Scientist: Which surface does this nanobody cover on its target, the 5-carboxymethyl-2-hydroxymuconate isomerase of the Burkholderia cepacia complex?

The target is: MPHLIIETTDNASDILPHDELARALHCAACSIGAFPADAIRTRLHIADHSVIGDGGDDAISVHVIVRIAKGRTVATRQRASEMLLDALTRLFDGHRETRPIALSVEIVELDPDTRRQWHNLREMAAQRAPVRETH

The starting binder is: QLQLVESGGGLVQAGGSMRLSCAASGTIRLVPMGWHRQAPGKQRELVAKIYLKYTDYDDSVKGRFTISRDNTKNTVYLQMNSLKVEDTAVYYCAALSYKDFDKIYWGQGTQVTVSS

Structure prediction before any mutation:
């Protein structure tokens, strides 16, 4: 049940549309192997107002918070954050020489004593995808 | 629309080696890629995947199979060593494209047969 929470300045859309940014990070999270792909929930939030560094209007900031259940090792969490930051930085490769860009990722473990959830994401994916099985 | 074409399959004796190739019709630089296999009567299963410099393998092939890629040729490879009869399957190349938003692209598959 990883939650990917993306906080971005509005002007990140100068580089790629916000929906593409969200989908690319979701795809990266699915491919890392640390997370069950059918349970990843990605949401992108656009800051109404932002001040980045020295306050220039062209600065981009993208921060990704990954919230996960406890139980994965430190090494696993470190690999996940490194892979996501690597993916994120490559989405902006062509632009880091021309404008200020700040990119970051953090992993947050959820408290098992207070976390509650309900979802049918796996069940619904199984119902909707049987035609894609190989022959 | 990314197209994938596998090659390199065939007949090989147990203990032997084989290299599969998957040529993509476009850039794979930021595209998660993988190899899956399907034995007769079995479900398709992930064998290996690669994204950027990161690779992962199914436990049944660790230490024997190596996934790699050449971004300049838009090609993904699966080097299979110490082959076993149970590795006999159709091998499929797969790509996950975030720009199409809902697609896993599959190749047509290449048969690998390991004889005892």
């Amino acid at each position: 049940m990883p939650h990917l929470i993306i906080e971005t300045t509005d002007n990140a859309s100068d580089i790629l549309p916000h929906d593409e940014l969200a989908r690319a990070l979701h795809c990266a999270a699915c491919s890392i192997g640390a997370f069950p792909a059918d349970a990843i929930r990605t949401r992108l939030h656009i800051a109404d107002h932002s001040v980045i560094g020295d306050g220039g209007d062209d600065a981009i900031s993208v921060h990704v918070i990954v919230r996960i259940a406890k139980g994965r090792t430190v090494a696993t969490r470190q690999r996940a954050s490194e892979m996501l930051l690597d993916a994120l930085t490559r989405l902006f490769d062509g632009h880091r020489e021309t404008r200020p860009i700040a990119l970051s990722v953090e992993i947050v473990e959820l408290d098992p004593d207070t976390r509650r959830q309900w979802h049918n994401l796996r069940e619904m994916a199984a119902q909707r995808a049987p035609v894609r099985e190989t022959h | 629309q990314l197209q994938l074409v596998e090659s390199g399959g065939g007949l090989v004796q147990a203990g032997g080696s084989m290299r599969l190739s998957c040529a993509a019709s476009g850039t794979i630089r930021l595209v998660p890629m993988g190899w899956h296999r399907q034995a007769p009567g079995k479900q398709r299963e992930l064998v290996a995947k690669i994204y950027l410099k990161y690779t992962d393998y199914d436990d049944s092939v660790k230490g024997r199979f190596t996934i790699s890629r050449d971004n300049t040729k838009n090609t993904v490879y699966l080097q299979m060593n110490s082959l076993k009869v149970e590795d006999t399957a159709v091998y499929y190349c797969a790509a996950l494209s975030y720009k199409d938003f809902d697609k896993i692209y599959w190749g047509q598959g290449t048969q690998v047969t390991v004889s005892s």

Colleague: Mainly two helical stretches, around target residues R23 to S31 and R79 to R90, which mix small side chains with charged ones. Numbering is sequential along each chain, with no antibody scheme. Every structure and binding outcome here is predicted rather than measured.

Scientist: The first trial is Y51H. Binder Y51, in CDR2, rests against target A28, S31 and A87. Is the predicted effect on affinity positive, negative, or null?

Colleague: Strongly negative, with no reliable pose. Histidine is smaller and more polar, so it probably covers those small residues poorly.

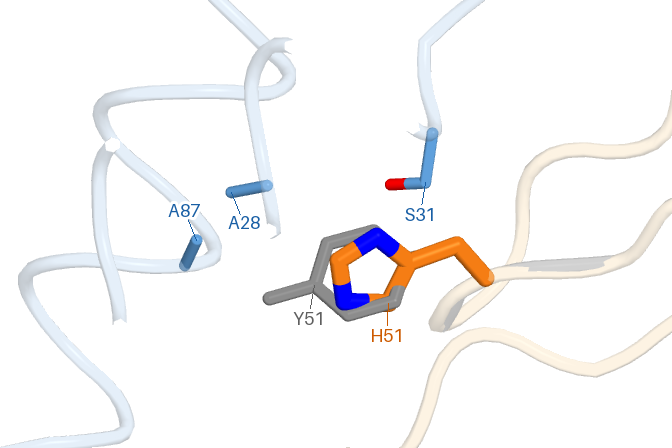
Y51H overlaid on the parent pose, with the old side chain gray, the new one orange, and target A28, S31 and A87 blue. Each close-up shows one of several predicted models, with close polar atoms joined by dashes; the text counts only contacts that most of the models share.

Scientist: Binder L52 touches target D86, A87 and R90, while Y98, in CDR3, touches target R23, A24 and C27. What is the expected affinity change for L52T with Y98F?

Colleague: A large decrease, and no convincing complex emerges. Threonine may lack leucine's nonpolar reach, but I cannot separate the two mutations.

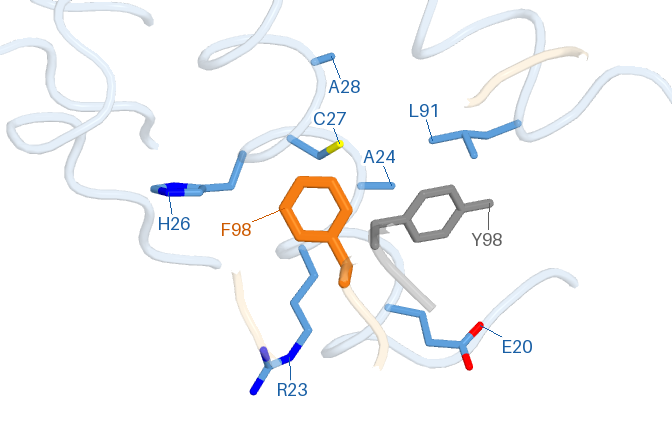
Y98F overlaid on the parent pose, near target R23, A24 and C27.

Scientist: Binder R29, in CDR1, pairs with target D93 near R90. Binder Y54 lies against target M83 and hydrogen-bonds to D86. Does R29Y with Y54M make a better or worse predicted binder?

Colleague: A far worse one, with no settled placement. Losing the tyrosine's ring and hydroxyl could explain it, though R29Y may contribute.

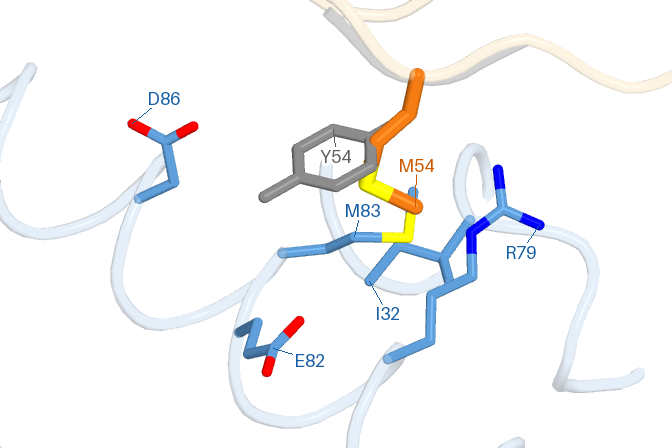
Y54M overlaid on the parent pose, near target R79, M83 and D86.

Scientist: Y98V alone replaces the ring lying over target R23, A24 and C27. If built, would it beat the parent sequence at binding?

Colleague: Probably not; they are predicted to be even. Valine still meets target R23 and C27, and binder L96 picks up target C30. The ring seems dispensable, but without a gain Y98 stays.

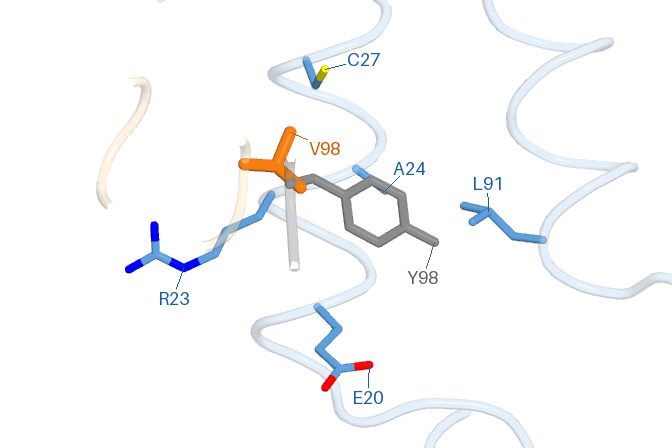
Y98V beside target R23, A24 and C27.

Scientist: Y54Q with Y98K replaces both the tyrosine on target M83 and D86 and the one on R23, A24 and C27. Is the computed effect on affinity positive, negative, or null?

Colleague: Negative by a wide margin, leaving the pose uncertain. Glutamine gives up a flat packing surface, and lysine may be repelled by target R23. Either could be responsible.

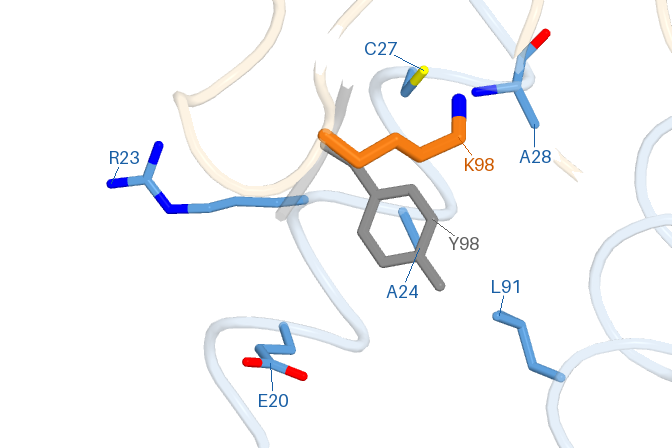
Y98K overlaid on the parent pose, near target E20, R23 and C27.

Scientist: Binder L52 sits against target D86, A87 and R90, and F101, in CDR3, against target R23. What affinity change is expected from L52Q with F101W?

Colleague: A steep decrease, without a trustworthy pose. Both polar replacements of L52 fare badly, suggesting a need for hydrophobic packing, although neither comes alone.

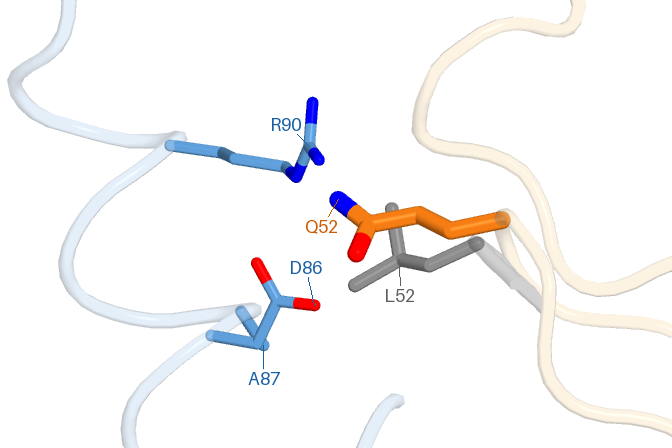
L52Q overlaid on the parent pose, near target D86, A87 and R90.

Scientist: Binder Y54 hydrogen-bonds to target D86, and binder D56 forms a salt bridge with target R79. Is the binder predicted to be better or worse with Y54I and D56V?

Colleague: Much worse, and it cannot be placed with confidence. Neither new side chain can make those polar bonds, a plausible cause.

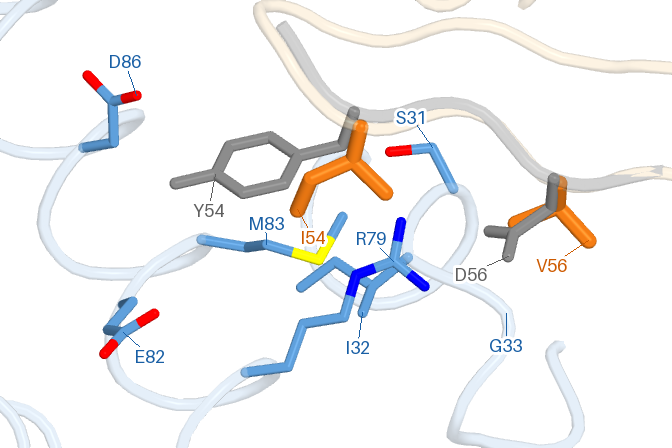
Y54I and D56V overlaid on the parent pose, near target R79, M83 and D86.

Scientist: R29E reverses a charge that pairs with target D93 but lies close to target R90. Would this variant outbind the parent sequence?

Colleague: Most likely, yes, by prediction. E29 forms a salt bridge with target R90, and binder Y54 gains contact with target R79. Turning repulsion into attraction apparently outweighs losing the D93 pairing. R29E is carried forward.

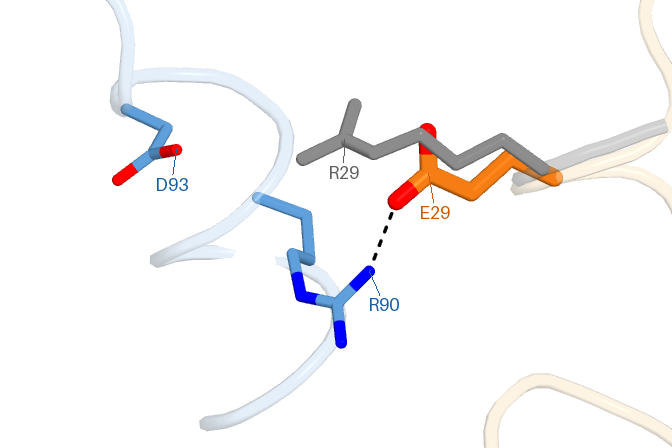
R29E beside target R90 and D93.

Scientist: Binder Y54 now lies along target R79, E82, M83 and D86, hydrogen-bonding to the last. Is the modelled effect of Y54N on affinity positive, negative, or null?

Colleague: Negative. The binder shifts, with N54 touching target I32 and M83 and hydrogen-bonding to R79 and the S31 backbone. Binder T55 and D56 lose their bonds to target R79, and binder E29 approaches the like-charged target D93. The tyrosine probably holds CDR2 in register, and it stays.

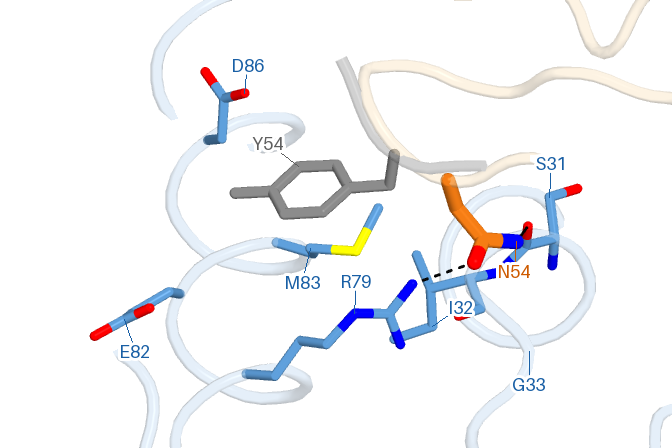
Y54N among target S31, I32, R79, M83 and D86.

Scientist: Y51W enlarges the ring on target A28, S31 and A87. What is the expected affinity change?

Colleague: A large decrease, with no dependable pose. Since smaller histidine and larger tryptophan both fall far short, this spot seems to fit tyrosine closely.

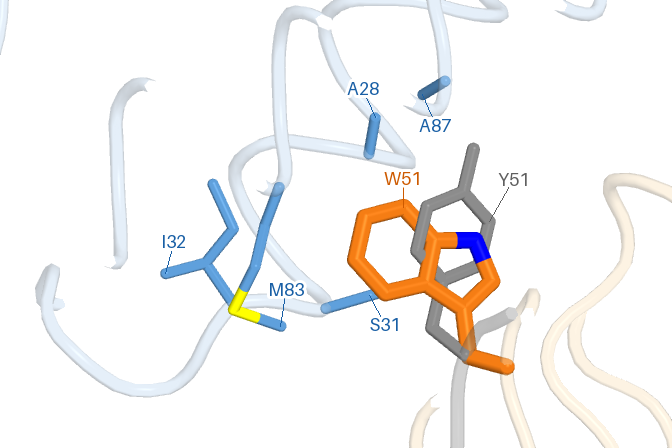
Y51W beside target A28, S31 and A87.

Scientist: Binder K49, in CDR2, only grazes target C30 through G33. Does K49S make a better or worse binder?

Colleague: Neither; predicted binding stays comparable. Serine makes no lasting contact, and binder L52 loses touch with target R90. The lysine seems to contribute little in this parent sequence, though it is retained.

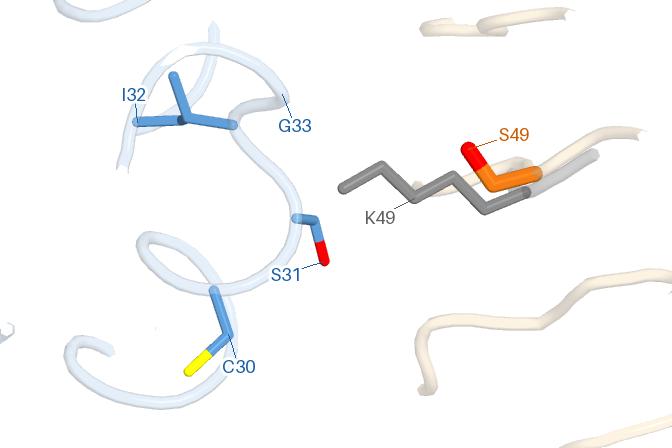
K49S near target C30, S31, I32 and G33.

Scientist: Binder P32, in CDR1, touches target C27. Assuming P32I were built, would it beat the parent sequence?

Colleague: Most likely, yes, and the predicted gain is large. The isoleucine spans target C27, C30 and S31. Binder L30 reaches target A87, binder K49 hydrogen-bonds to the target's S31 backbone, and binder F101 takes over from L96 on target C27. The larger hydrophobic side chain probably fills space proline leaves open, and may also let the loop relax. P32I joins the parent sequence.

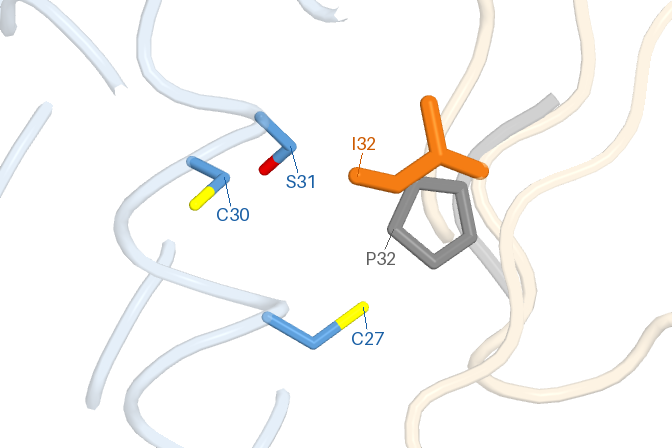
P32I beside target C27, C30 and S31.

Scientist: Binder K103, in CDR3, has no consistent target contact. Is the predicted effect of K103R positive, negative, or null?

Colleague: Null. Arginine brushes target V131 and R132, and binder Y98 reaches target E20, contacts presumably too marginal to matter. K103 stays.

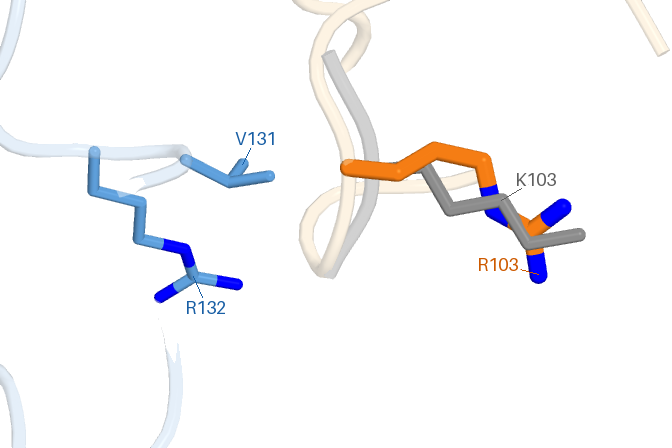
K103R near target V131 and R132.

Scientist: Its neighbor D102 also makes no stable contact. What affinity change is expected for D102L?

Colleague: None to speak of. Leucine settles on target H26 and C27, with a backbone hydrogen bond to R132. However, binder F101 leaves target C27, and binder I104 and W106 leave target E133. Gains and losses may cancel, and D102 remains.

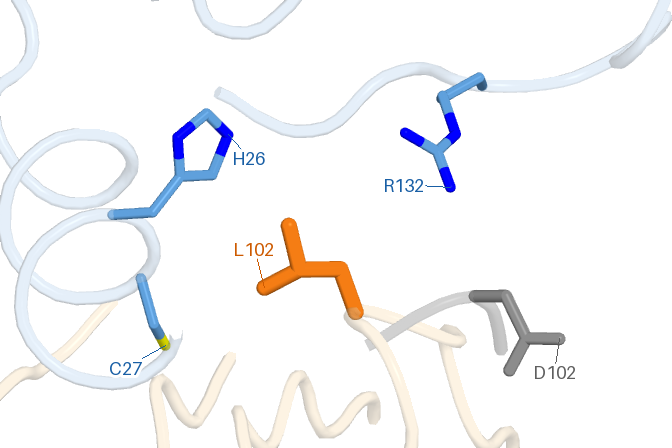
D102L beside target H26, C27 and R132.

Scientist: Binder M33, in CDR1, has no regular partner on the target, while F101 now touches target H26, C27 and C30. Does M33I with F101L make a better or worse predicted binder?

Colleague: A better one, and both mutations are kept. L101 lies against target R23, H26 and C27, while binder I33 still lacks a steady contact. Leucine may fit this helix better, or isoleucine may support the loop from within; the contacts do not settle which.

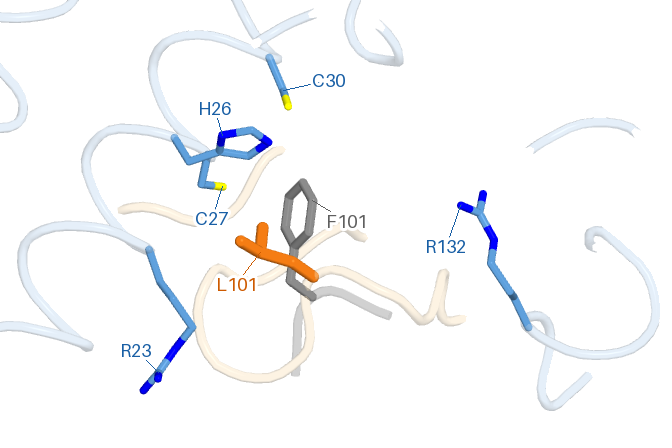
F101L beside target R23, H26, C27 and C30.

Scientist: In this parent sequence, binder K103 still has no firm contact. Would a K103R variant bind more tightly here?

Colleague: Probably not; they come out even in prediction. Arginine only skims target R132, likely too lightly to help, so the lysine remains.

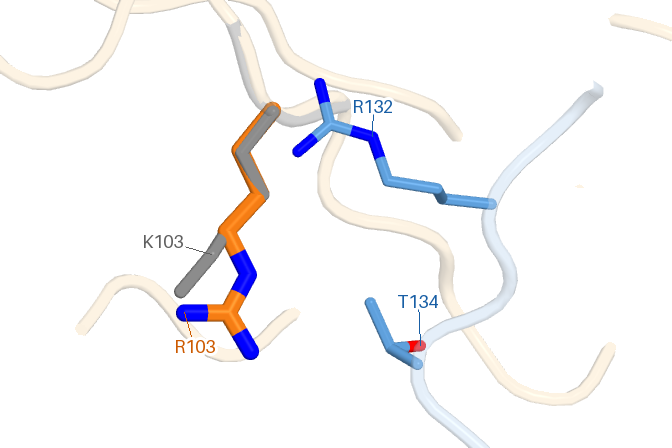
K103R near target R132 and T134.

Scientist: L101I moves the branch point of the side chain on target R23, H26 and C27. Is the computed effect on affinity positive, negative, or null?

Colleague: Null. Isoleucine keeps target H26 and C27 but drops R23, suggesting that contact is optional. L101 stays.

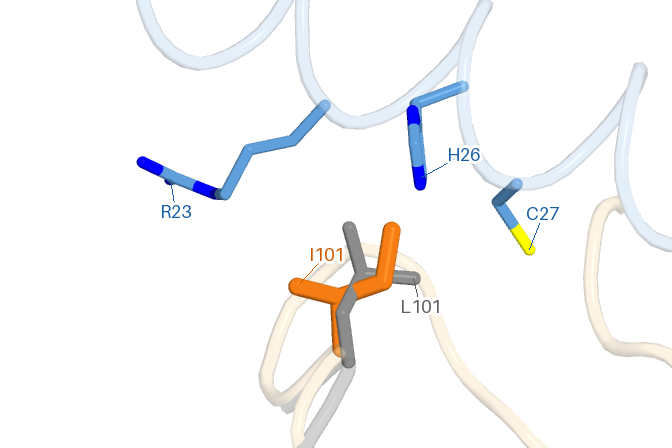
L101I beside target R23, H26 and C27.

Scientist: Which design ranks highest overall?

Colleague: The one carrying R29E, P32I, M33I and F101L. It has a confidently modelled interface and is predicted to bind far better than the start.

Its sequence is: QLQLVESGGGLVQAGGSMRLSCAASGTIELVIIGWHRQAPGKQRELVAKIYLKYTDYDDSVKGRFTISRDNTKNTVYLQMNSLKVEDTAVYYCAALSYKDLDKIYWGQGTQVTVSS

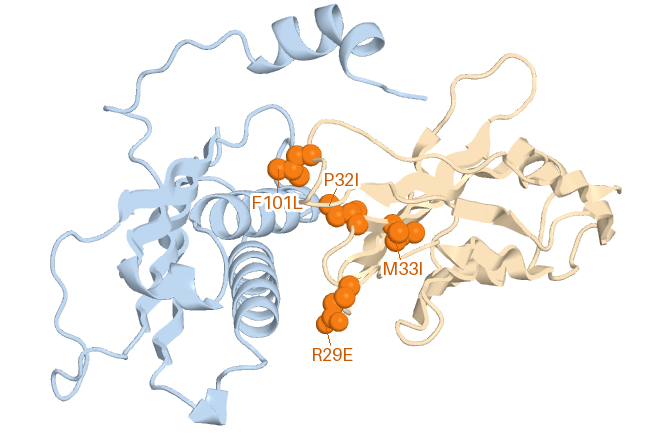
The whole final complex, with the target pale blue, the binder pale orange, and side chains that differ from the start as orange spheres.

Scientist: So what does this target want from a binder?

Colleague: The predictions favor hydrophobic cover around target C27. Isoleucine at binder position 32 has the clearest support. Leucine and isoleucine serve equally at 101, as do tyrosine and valine at 98. On the other helix, they favor acids facing the target's arginines: binder E29 at target R90 and, less directly supported, binder D56 at target R79.

In CDR2, they favor keeping Y51 over the target's small residues, Y54 bonded to target D86, and probably a nonpolar L52. They argue against resizing the ring at binder position 51, giving up the tyrosine at 54, or placing a positive charge beside target R90. Extra contacts from binder positions 102 and 103 bring no predicted gain, perhaps because they are glancing or come at the cost of others.